# Side-chain replacements in a minibinder against SecB

The site on the protein-export protein SecB posed a mixed chemical problem: its helices presented leucine, valine, proline and phenylalanine side chains interspersed with arginines and a glutamate. A binder had to cover the nonpolar surface while accommodating the charges beside it. All structures and binding outcomes described here were computed, and experiments might show something different.

Target sequence: MADDNTNTDTTAPGPEGTAPAFGIVGQYVRDLSFENPNAPASLVPGQVNPGSNVNINVQVKKQGDDVYAVEIGLNVKTERESTVLYAVELVYGGLFRTRNIPENQLGALLMVEAPRLIFPFARQVLASTIQAGGFPPLLLEPVDFLALYRRNLAAAAEKNKTEGTADATEVKPTVN

Starting 71-residue minibinder: MSYADRVRLAELEQQANTYRQHRDDEAAQVRYNRENPDAITVALLPAAEAGYAGAAREHVRLLGQIEEVRQ

The predicted pose of the binder on its target:
């Protein structure tokens, strides 16, 4: 029989009780809204291709010992010639379990790898929602969560160096 | 092929594409982390390797299910 374990066990087994482990337990939609405020006129093709403004954020919430909820917020507004075609808000989450992860490594795992694991699924929910709304699906470009995390750390380190005492523990990726 | 089979196939193909994209993204991250070691990428490498392996396994499984529906 093939190793057909659940998709919640993405971590290779190691020595019992001492191996570091990081894995997804489940995924969920916390919130999804779709608005088409100028329907049905919004469905009429225009002379200019629509443009989309995308905002992405990541939040991490500790749920218990070695358990974390990581949520991606996606906010998309698509316009043609200053007229709104649609707006979508999605909060998509994953529940993660850790084992034997040093505290100084936890931030990278939760702010980089965890969002990477769930982003493709969030992207598909968004695209499917837009398509169901009567528009061509919008498939978001991949987000470089590592680069975003590094920029947040560098910004925090620069502030701490120039101020001498600031402790920057907040990490909030943004998309420009 | 029946209507039910077409619906099932479309769902499987969507799922397979999602895991293919994730697999490829994790493979690129594994490569980057190996080539550019620092405190952050060293911390990320085992998780990226596990993510790649999991996504690759799921993608193959879904391809097998797609083949079964088409036959």
């Amino acid at each position: 029989m093939a190793d057909d374990n659940t998709n919640t066990d993405t971590t290779a087994p190691g020595p019992e009780g001492t191996a570091p482990a990081f894995g997804i337990v489940g995924q969920y939609v916390r919130d999804l809204s779709f608005e088409n405020p100028n329907a049905p006129a919004s469905l009429v093709p225009g002379q200019v291709n629509p443009g989309s403004n995308v905002n992405i954020n990541v939040q991490v919430k500790k749920q218990g010992d070695d358990v974390y909820a990581v949520e991606i917020g996606l906010n998309v507004k698509t316009e043609r010639e200053s007229t709104v075609l649609y707006a979508v808000e999605l909060v998509y989450g994953g529940l993660f379990r850790t084992r034997n992860i040093p505290e100084n490594q936890l931030g990278a795992l939760l702010m980089v790898e965890a969002p990477r694991l769930i982003f493709p699924f969030a992207r598909q929910v968004l695209a499917s929602t837009i398509q169901a709304g009567g528009f061509p699906p919008l498939l978001l470009e991949p987000v470089d969560f590592l680069a975003l995390y590094r920029r947040n750390l560098a910004a925090a380190a620069e502030k701490n160096k120039t101020e001498g005492t600031a402790d920057a523990t907040e990490v909030k990726p943004t998309v420009n | 092929m029946s209507y039910a089979d077409r619906v099932r196939l479309a769902e499987l193909e969507q799922q397979a594409n999602t895991y293919r994209q994730h697999r490829d993204d994790e493979a690129a991250q594994v490569r980057y982390n190996r080539e550019n070691p620092d405190a952050i990428t060293v911390a990320l490498l085992p998780a990226a390797e596990a993510g790649y392996a999991g996504a690759a396994r799921e993608h193959v499984r879904l391809l097998g299910q797609i083949e079964e529906v088409r036959q």

Each variant was made from the running best and compared with it. Replacements were carried forward only where stated.

## The arginine-bearing helix and its surroundings

Asp25Gln, in binder helix 1, scored below the starting design. Asp25 had formed a salt bridge with target Arg116, whereas the variant could not be placed reliably on SecB. Losing a negative charge near the target's arginines was a plausible cause.

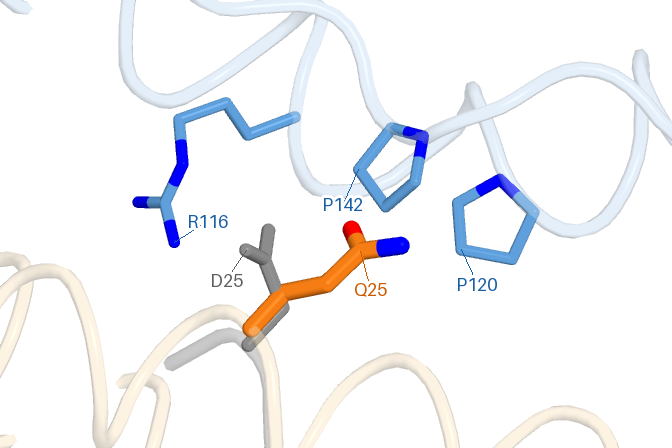
Asp25Gln near target Arg116, Pro120 and Pro142, with the old side chain in gray, the new one in orange and target residues in blue. Throughout, dashed lines are the polar contacts of just the one model drawn; the text counts only contacts that most of the models share.

Ala50Gly, in helix 2, left the modelled interface essentially unchanged. Neither residue made a persistent contact with SecB, so the methyl group appeared dispensable.

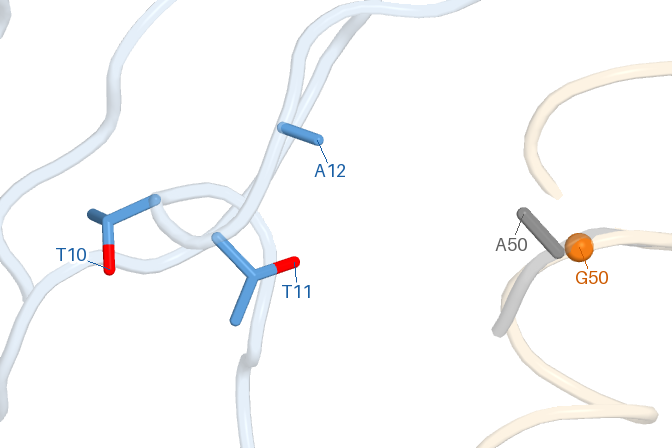
Ala50Gly with target Thr10, Thr11 and Ala12.

With Ala47Tyr, also in helix 2, the modelled interface improved, and the variant became the running best. Alanine had touched only target Glu113, while tyrosine also reached Phe22, Ile101 and Leu109. Covering this hydrophobic patch probably outweighed the accompanying loss of the salt bridge between binder Asp25 and target Arg116.

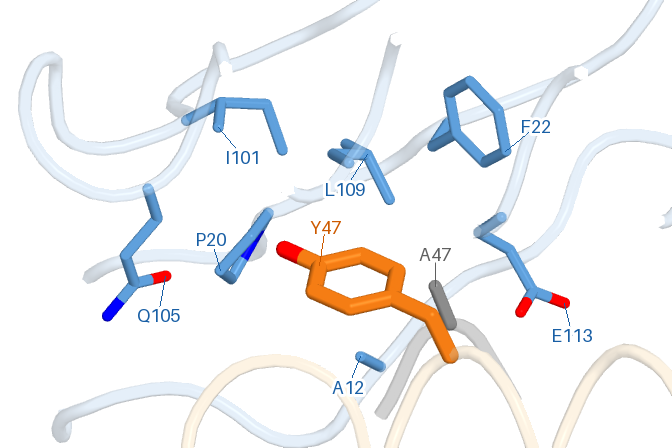
Ala47Tyr among target Phe22, Ile101, Leu109 and Glu113.

Gln29Tyr, in helix 1, scored above the running best and was kept. Glutamine had both hydrogen-bonded to and rested against target Arg116. Tyrosine retained only the packing, but a flat ring can lie favorably along an arginine. Binder Asp25 also gained a salt bridge with target Arg123, which may have contributed.

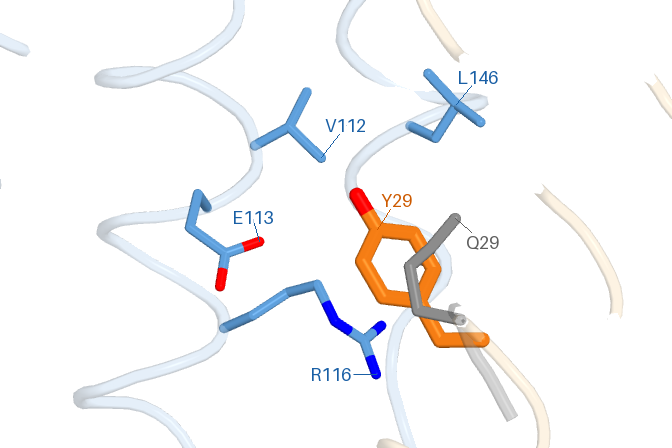
Gln29Tyr beside target Val112, Glu113 and Arg116.

Gln14Glu, earlier in helix 1, scored about level with the running best. Glutamate preserved the packing against target Gln124 and added a hydrogen bond to it. Such bonds compete with water, which may explain the lack of net gain.

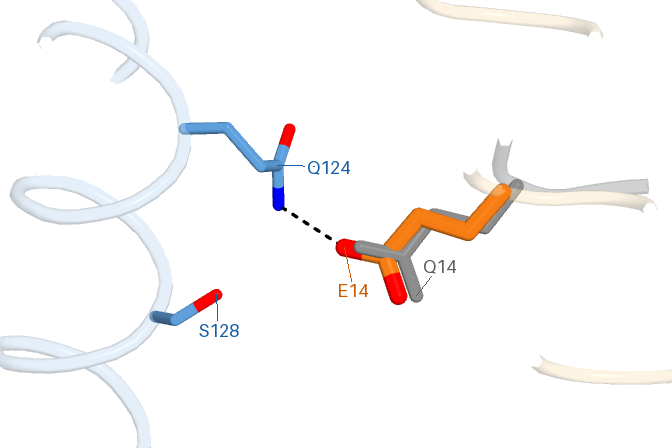
Gln14Glu with target Gln124 and Ser128.

## The start of helix 2 and the nearby charges

With Ala43Ile + Leu44Gln, the modelled interface deteriorated sharply. Ala43 had lain against target Gln105, and Leu44 against target Ala108 and Val112, but no dependable arrangement emerged for the variant. Either extra bulk at 43 or a polar amide facing nonpolar surface at 44 could have been responsible.

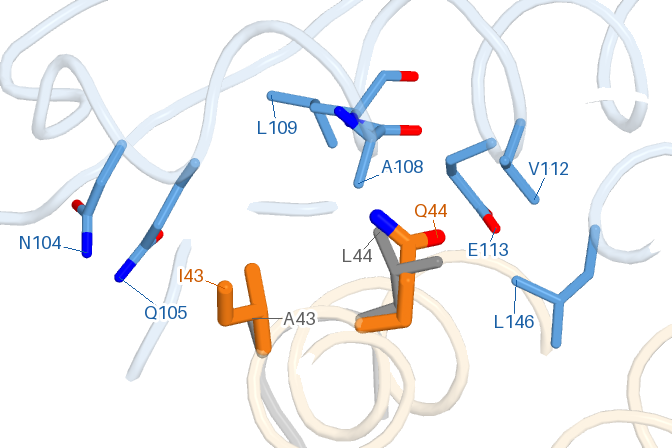
Ala43Ile + Leu44Gln facing target Gln105, Ala108, Leu109 and Val112.

Ile40Tyr scored far below the running best. Isoleucine had packed against target Tyr149, and with tyrosine the binder's placement became uncertain. The longer, rigid side chain may not have fitted the space used by a compact aliphatic one.

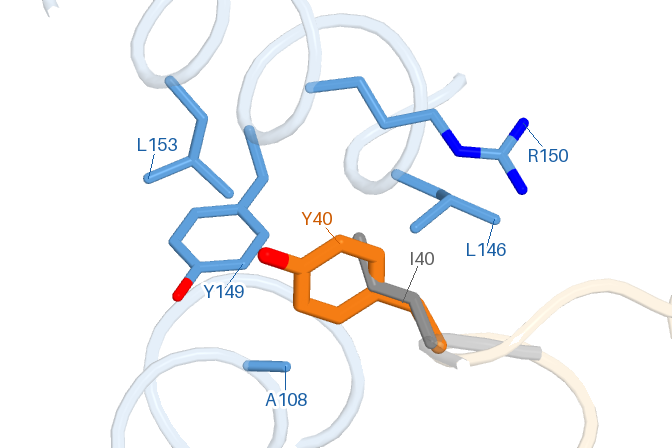
Ile40Tyr near target Leu146, Tyr149, Arg150 and Leu153.

Glu26Asp, in helix 1, caused the modelled interface to deteriorate. Aspartate kept the salt bridge with target Arg116 and no longer sat close to the like charge of target Glu113, but binder Asp25 lost its bridge to target Arg123. Reaching Arg116 with a shorter side chain may have strained the neighboring pair.

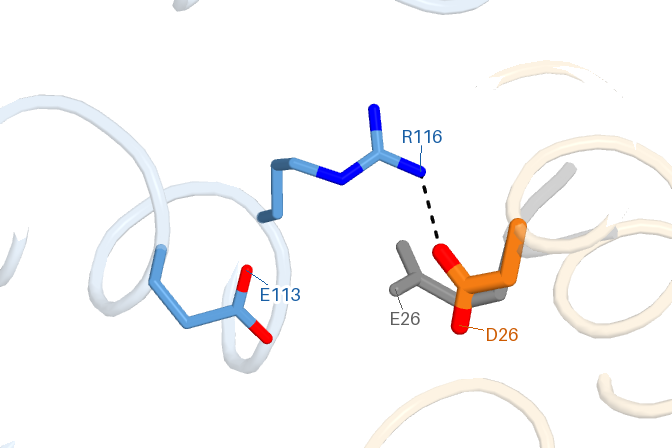
Glu26Asp with target Glu113 and Arg116.

The helix 2 variant Thr41Ile scored far below the running best. Threonine had only grazed target Leu146 and Arg150. Isoleucine settled against Leu146, and binder Leu44 gained contact with target Leu109. However, binder Tyr32 lost its own contact with Leu146, and binder Asp25 lost a backbone hydrogen bond to target Arg116. The new packing thus seemed to come at the expense of existing interactions.

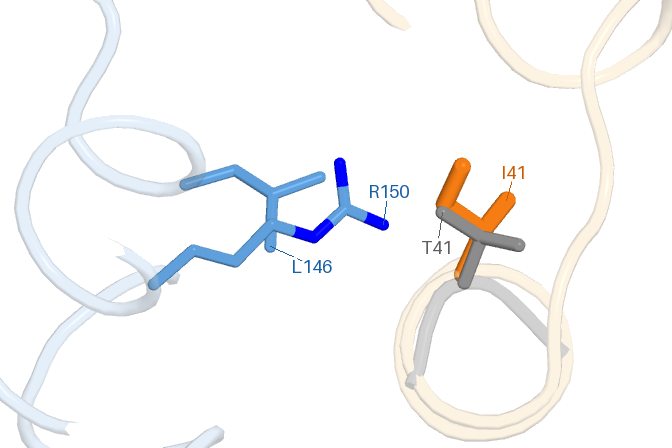
Thr41Ile beside target Leu146 and Arg150.

## The flanks of the interface

Tyr19Trp + Ala50Met, one replacement in each helix, made the modelled interface deteriorate markedly. Tryptophan packed against target Phe121 as tyrosine had. Ala50, which in the running best touched target Thr10, gave way to a methionine that merely brushed target Pro20, and binder Tyr47 gained a hydrogen bond to target Gln105. These modest changes did not explain so large a decline, and neither replacement could be singled out.

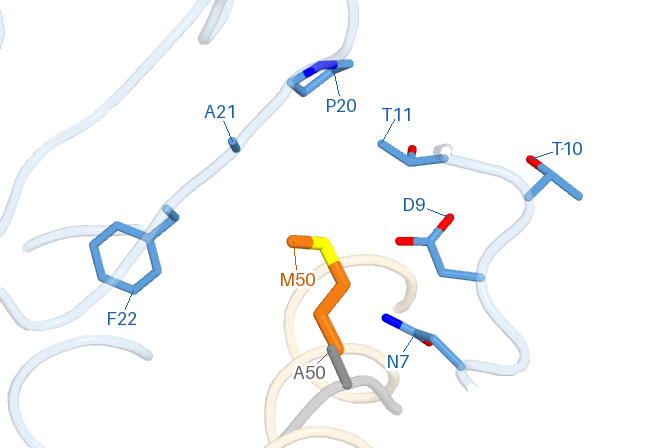
Ala50Met near target Thr10, Pro20 and Phe22.

Tyr19Asn scored below the running best. The contact with target Phe121 disappeared, asparagine found no lasting partner, and the binder shifted. Binder His22 left target Pro120, while binder Asp25 lost its bonds to target Arg116 and Arg123. The aromatic contact had probably helped hold helix 1 in register.

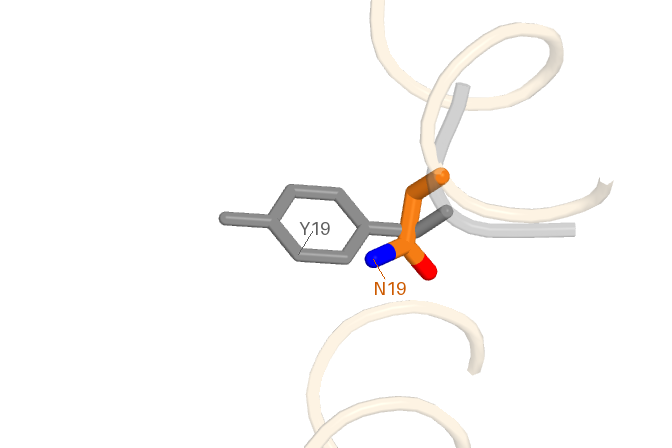
Tyr19Asn, with the old binder superimposed on the new pose and no target residue near enough to draw.

With Ala43Arg, in helix 2, the modelled interface deteriorated severely. Arginine still lay against target Gln105, but target Leu146 exchanged its contact with binder Tyr32 for contacts with binder Ile40 and Thr41. Together with the earlier variant containing Ile43, this suggested that position 43 had little room for a large side chain.

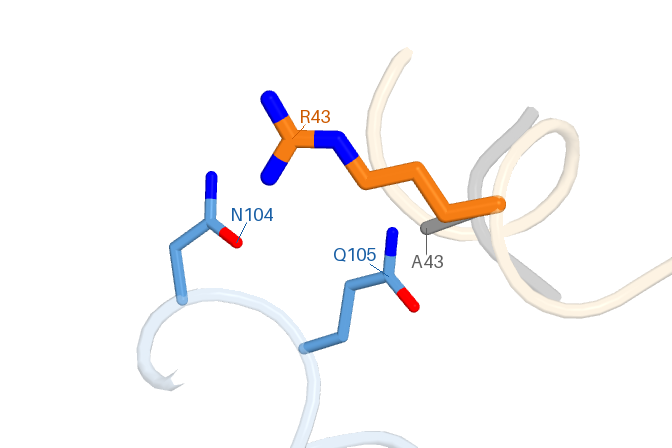
Ala43Arg with target Asn104 and Gln105.

## The surface around target Pro120

His22Gly + Asp25Glu, both in helix 1, scored above the running best and were carried forward. Glycine kept only a trace of histidine's contact with target Pro120. Glutamate maintained the salt bridge with target Arg123 and the packing against Pro142, though not the backbone hydrogen bond to Arg116. Binder Ile40, Leu44 and Tyr47 gained contacts with target Leu146, Leu109 and Pro20, respectively, while binder Tyr32 left Leu146 and Tyr47 left target Glu113. Less bulk beside a longer acid may have let the helices settle differently, but the two contributions could not be separated.

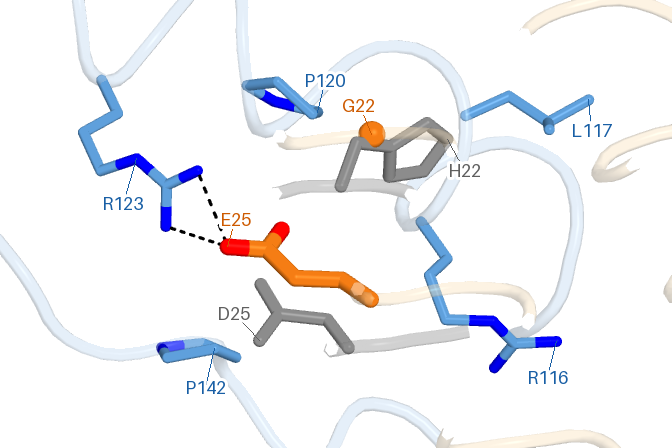
His22Gly + Asp25Glu facing target Arg116, Pro120, Arg123 and Pro142.

With Tyr29Phe + Ala55Phe, the modelled interface improved, and both replacements were retained. Phe29 packed against target Arg116 without needing the hydroxyl. In helix 2, Ala55 had made no consistent contact, whereas Phe55 reached target Leu117 and Phe121. Binder Thr41 took over from Ile40 against target Leu146, and binder Tyr47 withdrew from target Pro20. Added hydrophobic burial was a reasonable explanation, although neither replacement was examined alone.

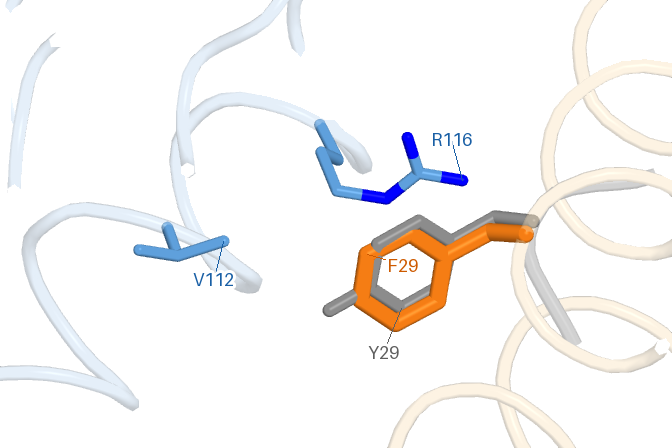
Tyr29Phe beside target Val112 and Arg116.

Gln14His, in helix 1, scored on a par with the running best. Histidine stayed against target Gln124 but lacked the hydrogen bond that glutamine made in this background. As with glutamate, that bond seemed to matter little.

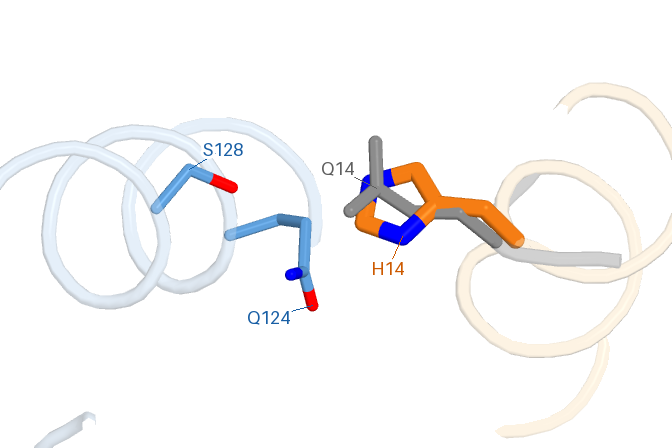
Gln14His with target Gln124 and Ser128.

## The interface as a whole

The best design overall carried His22Gly + Asp25Glu + Gln29Phe + Ala47Tyr + Ala55Phe. It scored far above the starting design, and its interface was predicted with confidence.

Final sequence: MSYADRVRLAELEQQANTYRQGRDEEAAFVRYNRENPDAITVALLPYAEAGYAGFAREHVRLLGQIEEVRQ

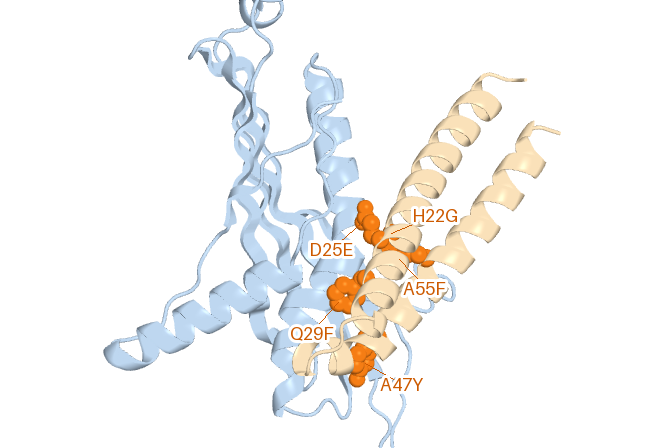
The whole final complex, with SecB in pale blue, the binder in pale orange and side chains that differ from the start as orange spheres.

The predictions favored a binder that covered SecB's nonpolar patches with large hydrophobic side chains. Binder Tyr47 lay on target Phe22, Ile101 and Leu109, and binder Leu44 on target Ala108, Leu109 and Val112. Binder Tyr19 met target Phe121, as did Phe55, which arrived as part of a pair. Toward the target's arginines, the predictions favored an acid at binder position 25 for Arg123, and glutamate at 26 with an aromatic ring at 29 for Arg116. Glu25 was favored in combination with Gly22. Binder Asp38 paired with target Arg150 but was never varied.

The predictions disfavored neutralizing position 25, shortening Glu26 or placing a small polar residue at 19. The start of helix 2 was especially intolerant: every variant that altered Ile40, Thr41, Ala43 or Leu44 scored far lower, arguing against added bulk at the first three and possibly against polarity at the last. Position 14 accepted glutamine, glutamate or histidine, and position 50 alanine or glycine, with little change in predicted binding.